User: How does an antibody grip a largely helical site that mixes small polar serines, greasy leucines and charges of both signs? The target is a LysR family transcriptional regulator from Pseudomonas, possibly just one domain.

Target sequence: MKAPNATLDQWRTLYAVIEHGSLEKAADALYRSQSAVSYTLSRLQSQLGVSLLRKSGRRTVLTEAGWPCCPTRTS

Starting antibody Fv: VH: EVQLVQSGAEVKKPGESLKISCKGSGYEFDDYSIGWVRQMPGKGLEWMGIIFGVLGETRYSPSFQGQVTISADKSISTAYLQWSSLKASDTAMYYCARIDNDSEAYDFWGQGTLVTVSS VL: DIVMTQSPDSLAVSLGERATINCKSSQSVFYSNNQKNRLAWYQQKPGQPPKLLIYWASTRASGVPDRFSGSGSGTDFTLTISSLQAEDVAVYYCQQSLGKPHTFGQGTKVEIK

Predicted structure:
Amino acid sequence: MKAPNATLDQWRTLYAVIEHGSLEKAADALYRSQSAVSYTLSRLQSQLGVSLLRKSGRRTVLTEAGWPCCPTRTS
Amino acid sequence: EVQLVQSGAEVKKPGESLKISCKGSGYEFDDYSIGWVRQMPGKGLEWMGIIFGVLGETRYSPSFQGQVTISADKSISTAYLQWSSLKASDTAMYYCARIDNDSEAYDFWGQGTLVTVSS
Amino acid sequence: DIVMTQSPDSLAVSLGERATINCKSSQSVFYSNNQKNRLAWYQQKPGQPPKLLIYWASTRASGVPDRFSGSGSGTDFTLTISSLQAEDVAVYYCQQSLGKPHTFGQGTKVEIK
């Protein structure tokens, strides 16, 4: 459980990036700037001490470290 | 205190490669995007592109797509702008600037790097 | 690309008088999600990098004197210097950041008359 260290907004942002495959598309879906999405995820990764995202071709996907944290990773 | 310190002036010949740097300090470098701006002698500001912190994603102005590469090394809090083959028309002042996450205003600027490309 | 057009290209104003610079965008730069215009103003003095003056069209950046104010919405924006000082001689640029590229206006040179 990581509730004290990560906010619902941070996890929602991560899920949007995985769902849409890019920070830009996630930002559009969340009605936020891409810079704000990048910041939110940088803070989440810093709090957890791991990188959660990587590029796979044109898509942004979970790293191995991110896999257990995101039950909807396949969406 | 937030600072962006750019590498020193360059004098180059056409066809040469070049990589200039922009080192950030006084803040969490990965938390902020960095924009690159060109200013040709006696001319206005031109947006070249942006690099985002979390994945190093980039977007370029159509005018600069394929002409330059923007990159970063987060381990040393440094962004880069590079050319594989300089042209005389690349003679200009080049600025990096930090981009505020909420407003996307360019709130802190490097001192600039003058690049002169001539035979 | 969202085109930013400033007017005038240059102006000369007597010390202590009002200077007014206009900026028009080819598309609205209003972001409905947070009800803010993604519009900034910068000052560039000779030999110096640009300095942020105004963001969100009307919010002064930290340390910027009260004589600088921004107004406008959508496509039409104004930077006003209410009482021009000698140190305000510079080129002023507007910039939008709603769309990429984050385009700048062509600049307005302000001089002492």
């Amino acid at each position: 459980m990581k509730a004290p260290n990560a906010t619902l907004d941070q996890w929602r942002t991560l899920y949007a990036v995985i769902e849409h495959g890019s920070l830009e598309k996630a930002a559009d879906a969340l009605y936020r700037s891409q810079s704000a999405v990048s910041y939110t995820l940088s803070r989440l990764q810093s709090q957890l001490g791991v990188s959660l995202l990587r590029k796979s071709g044109r898509r942004t996907v979970l790293t191995e470290a991110g896999w257990p944290c995101c039950p909807t990773r396949t969406s | 205190e937030v600072q962006l310190v750019q590498s020193g002036a360059e004098v180059k010949k056409p066809g040469e490669s070049l990589k200039i740097s922009c080192k950030g300090s006084g803040y969490e470098f990965d938390d902020y995007s960095i924009g690159w701006v060109r200013q040709m002698p006696g001319k206005g500001l031109e947006w070249m592109g942006i690099i985002f912190g979390v994945l190093g994603e980039t977007r370029y102005s159509p005018s600069f797509q394929g002409q330059v590469t923007i990159s970063a090394d987060k381990s040393i809090s440094t962004a880069y702008l590079q050319w594989s083959s300089l042209k005389a028309s690349d003679t200009a002042m080049y600025y990096c600037a930090r981009i505020d996450n909420d407003s996307e205003a360019y709130d802190f600027w490097g001192q600039g790097t003058l690049v002169t490309v001539s035979s | 690309d969202i085109v930013m057009t400033q007017s005038p290209d240059s102006l000369a104003v007597s010390l202590g008088e009002r200077a007014t610079i206009n900026c028009k965008s080819s598309q609205s730069v209003f972001y409905s999600n947070n009800q803010k215009n993604r519009l900034a103003w910068y000052q560039q003095k000779p030999g110096q990098p640009p300095k942020l003056l105004i963001y969100w069209a009307s919010t002064r950046a930290s340390g910027v004197p009260d004589r600088f104010s921004g107004s406008g919405s959508g496509t039409d924006f104004t930077l006003t210097i209410s009482s021009l000082q000698a140190e305000d001689v510079a080129v002023y640029y507007c910039q939008q950041s709603l769309g990429k590229p984050h385009t700048f206006g062509q600049g307005t040179k302000v001089e002492i008359k």

Expert: It must satisfy polar groups as it displaces their water, and fit against the nonpolar ones. Every structure and outcome here is a computed prediction, untested by experiment.

Numbering runs sequentially along each chain. Antibody residues carry VH or VL, and unlabelled residues are the target's. At the start, VH CDR-H1 lies by Tyr39, Ser42 and Arg43, CDR-H2 reaches Leu23, Ser38 and Lys55, CDR-H3 covers Ser33 and Ser35, and VL CDR-L1 meets Tyr31. Each round is compared with the parent, the best design so far.

User: Would you expect VH p.Phe52Ser + p.Leu55Trp + p.Ile99Asn + p.Glu104Gln to destabilise the complex?

Expert: Yes, it is likely greatly destabilised. In the parent, VH Phe52 rests on Gln34, Ser35 and Ser38, and VH Leu55 on Leu53, Arg54 and Thr60. Serine may leave a gap and tryptophan may crowd, but the variant has no reliable pose to check.

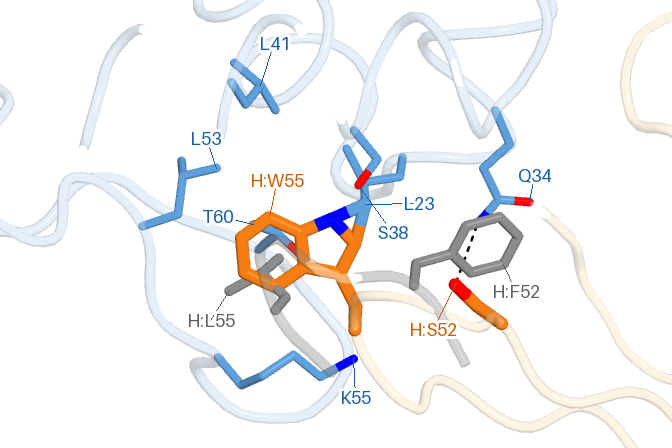
VH p.Leu55Trp + p.Phe52Ser near Gln34, Ser38 and Leu53, with old side chains gray, new ones orange and target residues blue. Throughout, dashed lines are the polar contacts of just the one model drawn; a bond that most other predictions lack is treated as absent in the text.

User: How should VH p.Ile50Leu + p.Phe52Ser + p.Arg59Asn + p.Ile99Tyr rank against the parent?

Expert: Far below it in predicted binding. The VH Phe52 ring goes again, and asparagine cannot replace the salt bridge from VH Arg59 to Glu24. The placement is too uncertain to single out a cause.

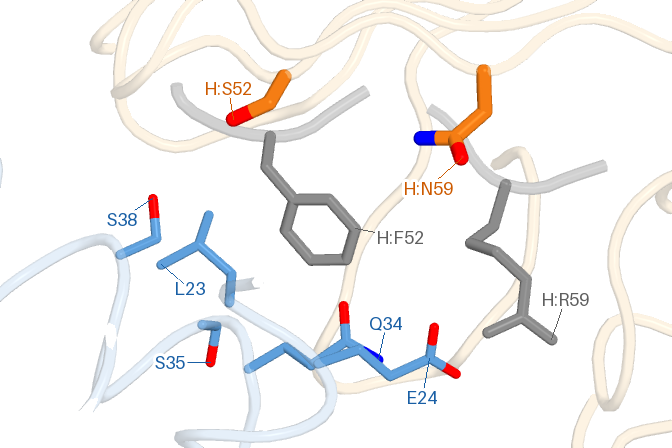
VH p.Phe52Ser + p.Arg59Asn beside Glu24, Gln34 and Ser35.

User: Statement: VH p.Val54Ile + VL p.Leu98Gly would impair recognition. True?

Expert: Not true; predicted recognition improves, and this becomes the parent. VH Ile54 keeps valine's contacts with Leu23, Ser38 and Leu41, and the backbone hydrogen bond to Ser38. Its extra carbon may fill that nonpolar patch better. VL position 98 makes no lasting contact either way, though VL Tyr31 gains a bond to the Ser33 backbone. Either swap could be responsible.

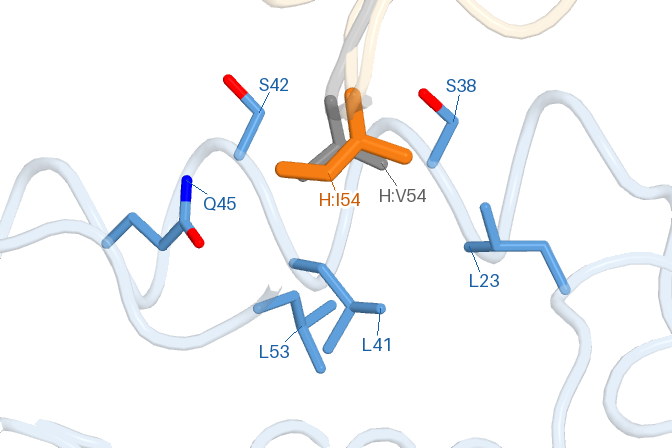
VH p.Val54Ile among Leu23, Ser38 and Leu41.

User: Real talk, is VH p.Gly53Glu + p.Leu55Phe bad news for binding?

Expert: Yes, predicted binding suffers badly. The backbone bond from VH Gly53 to Ser38 disappears, as does the bond from VH Ser33 to Ser35, although VH Phe55 still finds Leu23, Leu41, Leu53 and Thr60. Perhaps this stretch of CDR-H2 has little room for larger side chains.

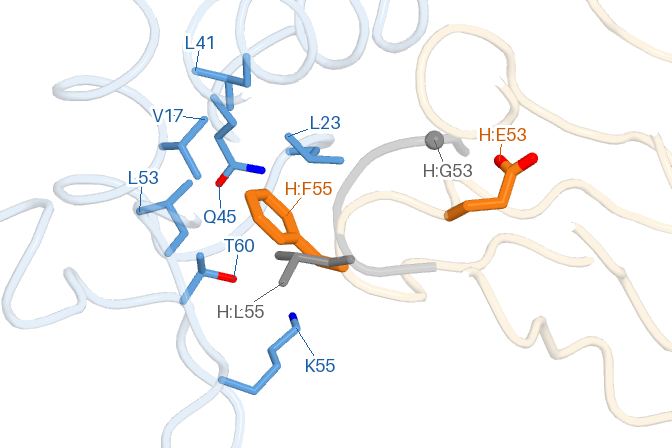
VH p.Leu55Phe + p.Gly53Glu near Leu23, Leu41 and Leu53.

User: Identify the impact of VH p.Ile50Ser + VL p.Tyr31Phe on binding strength.

Expert: Predicted strength drops sharply. In this parent, VL Tyr31 hydrogen-bonds to the backbone of the target's Tyr31, Arg32 and Ser33, whereas phenylalanine, lacking the hydroxyl, only grazes Tyr31. VH position 50 loses its faint touch on Ser35, and CDR-H3 contacts there loosen. The two swaps' effects cannot be separated.

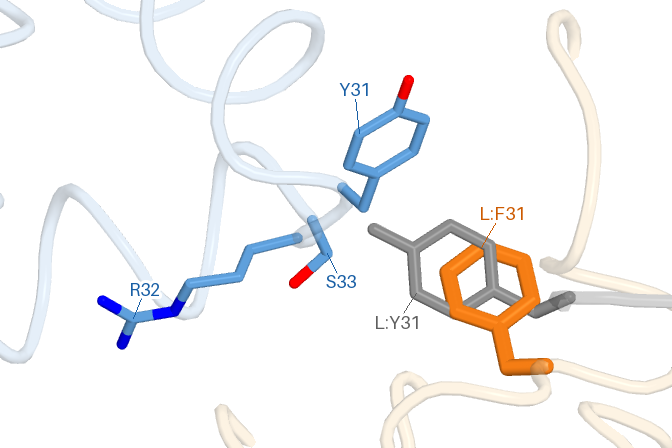
VL p.Tyr31Phe beside the target's Tyr31, Arg32 and Ser33.

User: Would you expect VH p.Glu28Arg + p.Asn101Pro to destabilise the complex?

Expert: No, it is likely stabilised, and both swaps carry forward. VH Arg28 bonds to Ser46 where glutamate had no stable partner, despite sitting near the positive Arg43. VH Pro101 gives up asparagine's contacts with Ser33 and Ser35 but stays against Tyr39, now joined by VH Tyr32. Proline may stiffen CDR-H3, though its share of the gain is unknown.

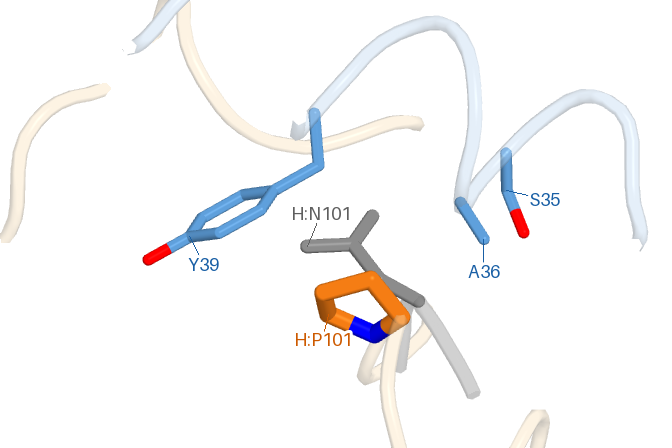
VH p.Asn101Pro by Ser35, Ala36 and Tyr39.

User: Where should VH p.Ser33Val + p.Gly53Phe + p.Glu104Asn + VL p.Asn33Asp rank?

Expert: Far below the parent in predicted binding, with no dependable pose. Phenylalanine adds bulk where VH Gly53 approaches Ser38, and the shorter, neutral asparagine may miss the bonds VH Glu104 makes to Ser33 and Ser35.

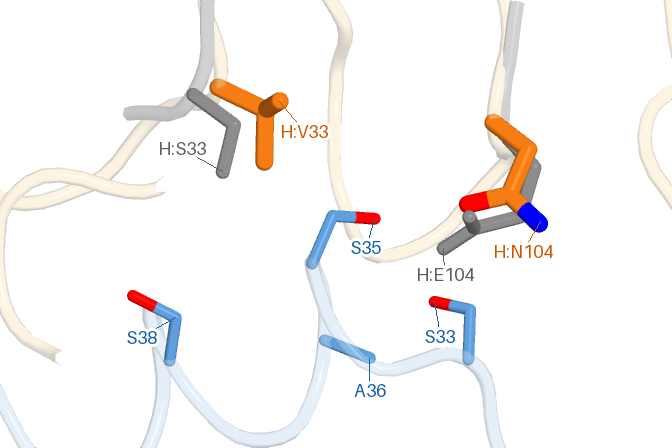
VH p.Glu104Asn + p.Ser33Val laid onto the parent's pose near the target's Ser33 and Ser35.

User: Statement: VH p.Glu57Phe + p.Glu104Asn would impair recognition. True?

Expert: True, predicted recognition is severely impaired. VH Glu57 touches Leu23, bonds to Gln34 and pairs with Lys55. Phenylalanine offers neither charge nor a bonding group, but VH Glu104 changes too, and no trustworthy pose shows which matters more.

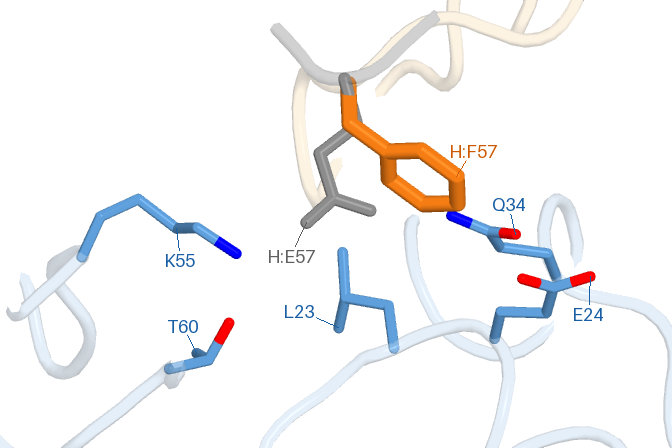
VH p.Glu57Phe laid onto the parent's pose by Leu23, Gln34 and Lys55.

User: Is VH p.Glu57Asp + p.Ile99Asn + p.Asp100Asn + VL p.Arg38Tyr bad news for binding?

Expert: No, good news: predicted binding rises, making this the parent. VH Asp57 lets go of Leu23 and Gln34 but keeps the Lys55 salt bridge. VH Asn99 hydrogen-bonds to Ser35, which isoleucine only leaned on, and VH Ser33 bonds there again. Polar partners plausibly suit that hydroxyl, though the same asparagine did not rescue the first round's combination. VH Asn100 and VL Tyr38 make no persistent contact.

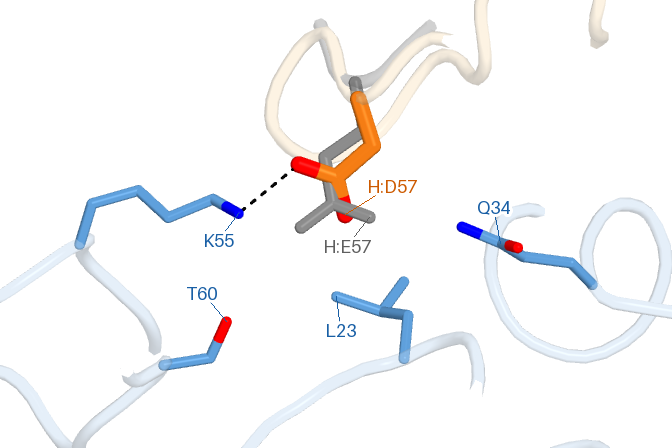
VH p.Glu57Asp near Gln34 and Lys55.

User: Identify the impact of VH p.Ser33Asn + p.Phe52Tyr + p.Ile54Leu + p.Glu104Asp.

Expert: Predicted binding strength falls steeply, although the swaps are conservative. VH Asn33 and VH Tyr52 keep their predecessors' contacts, VH Leu54 trades Gln45 for Ser42, and VH Asp104 bonds to Ser35 instead of Ser33. Meanwhile VH Gly53 loses its bond to Ser38 and VH Tyr32 leaves Tyr39, suggesting that small shape changes disturb the neighbours' fit.

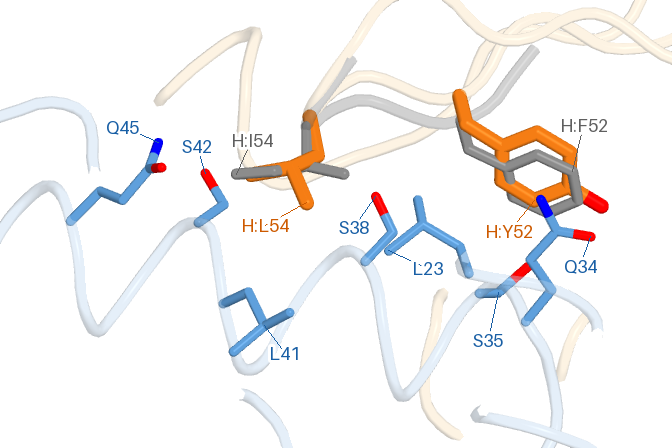
VH p.Ile54Leu + p.Phe52Tyr around Leu23, Gln34 and Ser38.

User: Would you expect VH p.Leu55Glu + VL p.Asn33Phe to destabilise the complex?

Expert: Yes, likely by a wide margin. Glutamate would bring charge to where VH Leu55 nestles against Leu23, Leu53, Lys55 and Thr60. Phenylalanine cannot copy the side-chain bond from VL Asn33 to the target's Tyr31 backbone. These are inferences, since the variant's placement is unresolved.

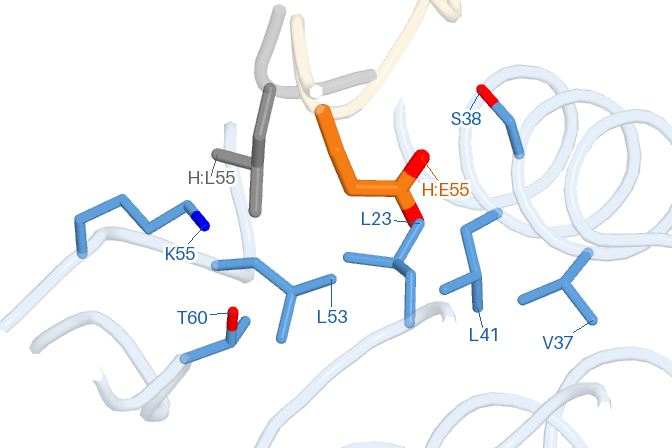
VH p.Leu55Glu laid onto the parent's pose near Leu23, Leu53 and Lys55.

User: How should VH p.Arg28Tyr + p.Asp30Leu + p.Pro101Gly + VL p.Asn33Val rank?

Expert: Far below the parent in predicted binding. VH positions 28 and 30 lose their bonds to Ser42. VH Gly101 gains a backbone bond to Ser33 but abandons Ala36 and Tyr39. VL Val33 touches Tyr31 without bonding, and VL Lys100 parts from Glu24 and Asp28. The damage appears widely spread.

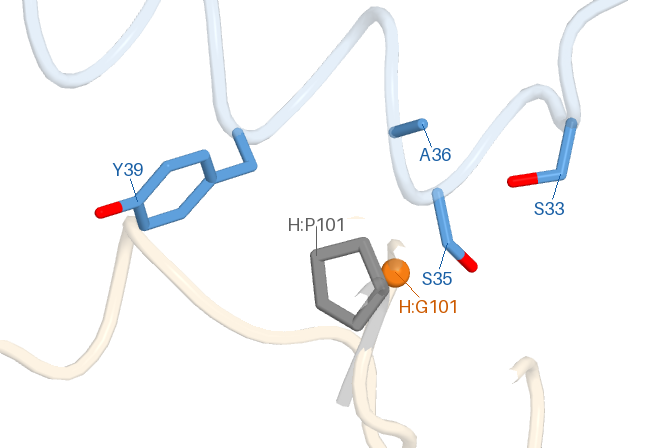
VH p.Pro101Gly near Ser33, Ala36 and Tyr39.

User: Statement: VH p.Asp30Ser + p.Ser103Tyr would impair recognition. True?

Expert: Not true; predicted recognition stays about steady, and the parent remains. VH position 30 bonds to Ser42 through its backbone, which serine preserves. VH position 103 engages nothing consistently with either side chain.

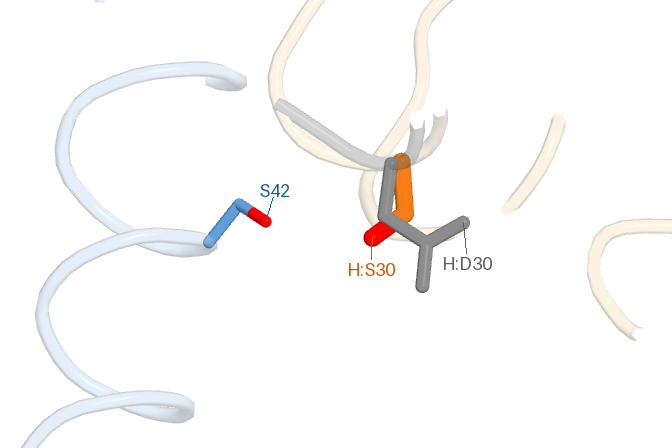
VH p.Asp30Ser beside Ser42.

User: Real talk, is VH p.Asp30Ser + VL p.Gln35Lys bad news?

Expert: No, it's roughly neutral for predicted binding, so neither swap is kept. The Ser42 backbone bond survives, and VL Lys35, like the glutamine, finds no regular partner.

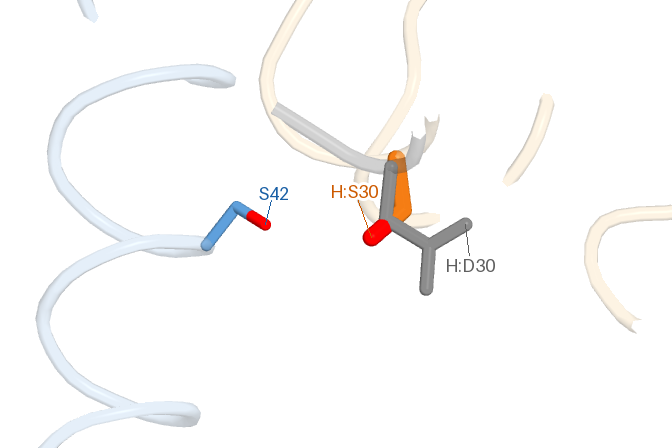
VH p.Asp30Ser next to Ser42.

User: Identify the impact of VH p.Arg28Thr + p.Asp31Asn + p.Tyr32Ala + p.Ile54Pro.

Expert: Predicted strength decreases greatly, and no credible pose emerges. Asparagine removes the charge that pairs VH Asp31 with Arg43, and alanine removes the VH Tyr32 ring from Tyr39. Proline lacks a backbone NH, which could break the bond from VH position 54 to Ser38. Any of these might contribute.

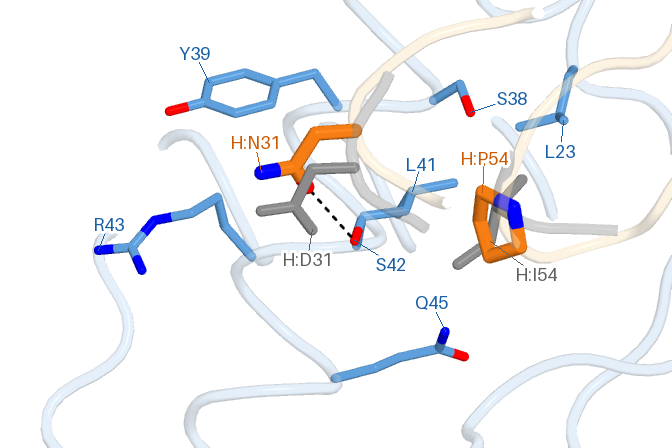
VH p.Ile54Pro + p.Asp31Asn near Ser38, Tyr39 and Arg43.

User: Would you expect VH p.Asp30Ser + VL p.Tyr31Phe to destabilise the complex?

Expert: No, stability likely stays about the same, and the parent stands. VH Ser30 still bonds to Ser42, though VH Arg28 no longer does. VL Tyr31 has no sustained target contact in this parent, unlike in round five, which may explain why its hydroxyl is dispensable here.

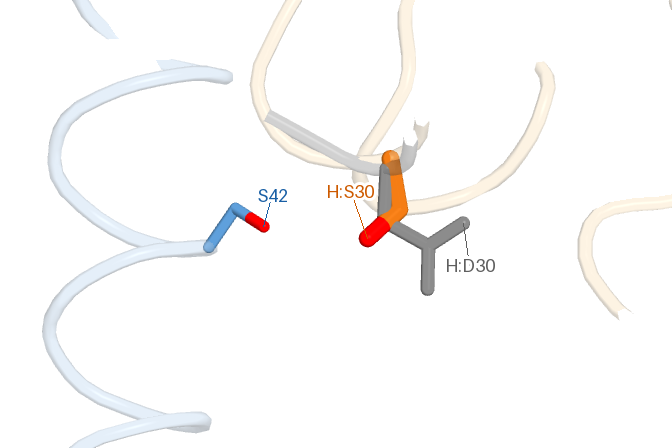
VH p.Asp30Ser alongside Ser42.

User: Where should VH p.Arg28Asn + p.Ile54Leu + p.Arg59Thr + p.Pro101Tyr rank?

Expert: Below the parent in predicted binding. VH Tyr101 gains a hydrogen bond to Tyr39, but VH Leu54 slips from the Leu23 and Leu41 patch to Ser42, and CDR-H2 loses its backbone bonds to Ser38. The shorter VH Asn28 and VH Thr59 drop the bonds to Ser42 and Gln34, respectively. The losses seem to outweigh the gains.

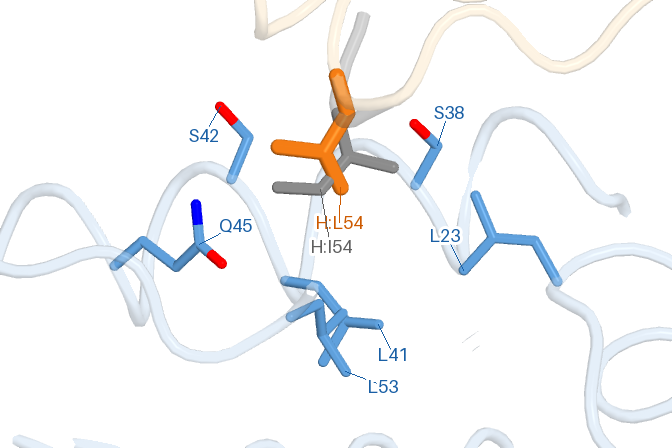
VH p.Ile54Leu near Leu23, Leu41 and Ser42.

User: Statement: VH p.Phe52His + p.Gly53Asp + p.Ile54Leu + p.Leu55Phe would impair recognition. True?

Expert: True, predicted recognition is heavily impaired. VH His52 adds a bond to Ser35, VH Asp53 adds side-chain bonds to Ser38 and Ser42, and VH Leu54 and VH Phe55 remain against Leu23. Yet VH Arg28, VH Asp30 and VH Asp31 all lose their bonds to Ser42, so the rebuilt CDR-H2 may compete with CDR-H1.

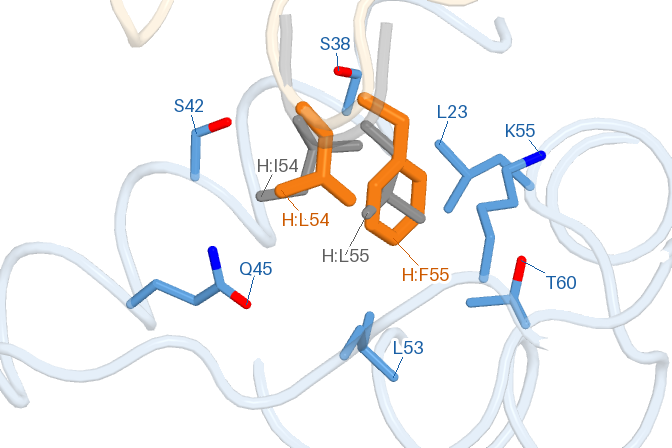
VH p.Ile54Leu + p.Leu55Phe near Leu23, Ser38 and Leu53.

User: Which design comes out best overall?

Expert: The round nine parent, with a confidently modelled interface and predicted binding far above the start. It carries VH p.Glu28Arg + p.Val54Ile + p.Glu57Asp + p.Ile99Asn + p.Asp100Asn + p.Asn101Pro + VL p.Arg38Tyr + p.Leu98Gly.

Final sequence: VH: EVQLVQSGAEVKKPGESLKISCKGSGYRFDDYSIGWVRQMPGKGLEWMGIIFGILGDTRYSPSFQGQVTISADKSISTAYLQWSSLKASDTAMYYCARNNPDSEAYDFWGQGTLVTVSS VL: DIVMTQSPDSLAVSLGERATINCKSSQSVFYSNNQKNYLAWYQQKPGQPPKLLIYWASTRASGVPDRFSGSGSGTDFTLTISSLQAEDVAVYYCQQSGGKPHTFGQGTKVEIK

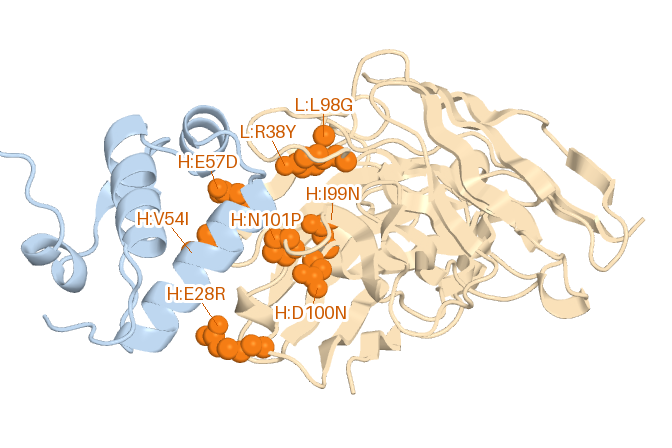
The whole final complex, target pale blue and binder pale orange, with side chains that differ from the start as orange spheres.

User: So what does this target want from a binder?

Expert: The predictions favor a close-fitting CDR-H2: phenylalanine at VH 52 against Gln34 and Ser35, glycine at VH 53 by Ser38, and isoleucine at VH 54 and leucine at VH 55 over the leucine patch.

Around that core, they favor acids at VH 31 and VH 57 for Arg43 and Lys55, and VL Lys100 for Glu24 and Asp28. Hydrogen bonds come from VH Ser33 and VH Asn99 to Ser35, VH Glu104 to Ser33, VH Arg28 to Ser42, VH Arg59 to Gln34, and VL Asn33 to the Tyr31 backbone. VH Tyr32 and VH Pro101 cover Tyr39. VH 30 works through its backbone and tolerates serine.

The predictions discourage side chains at VH 53, leucine or proline at VH 54, aromatics or charge at VH 55, and replacing VH Phe52 or VH Glu104. Every swap came with others, so these preferences describe combinations more surely than single residues.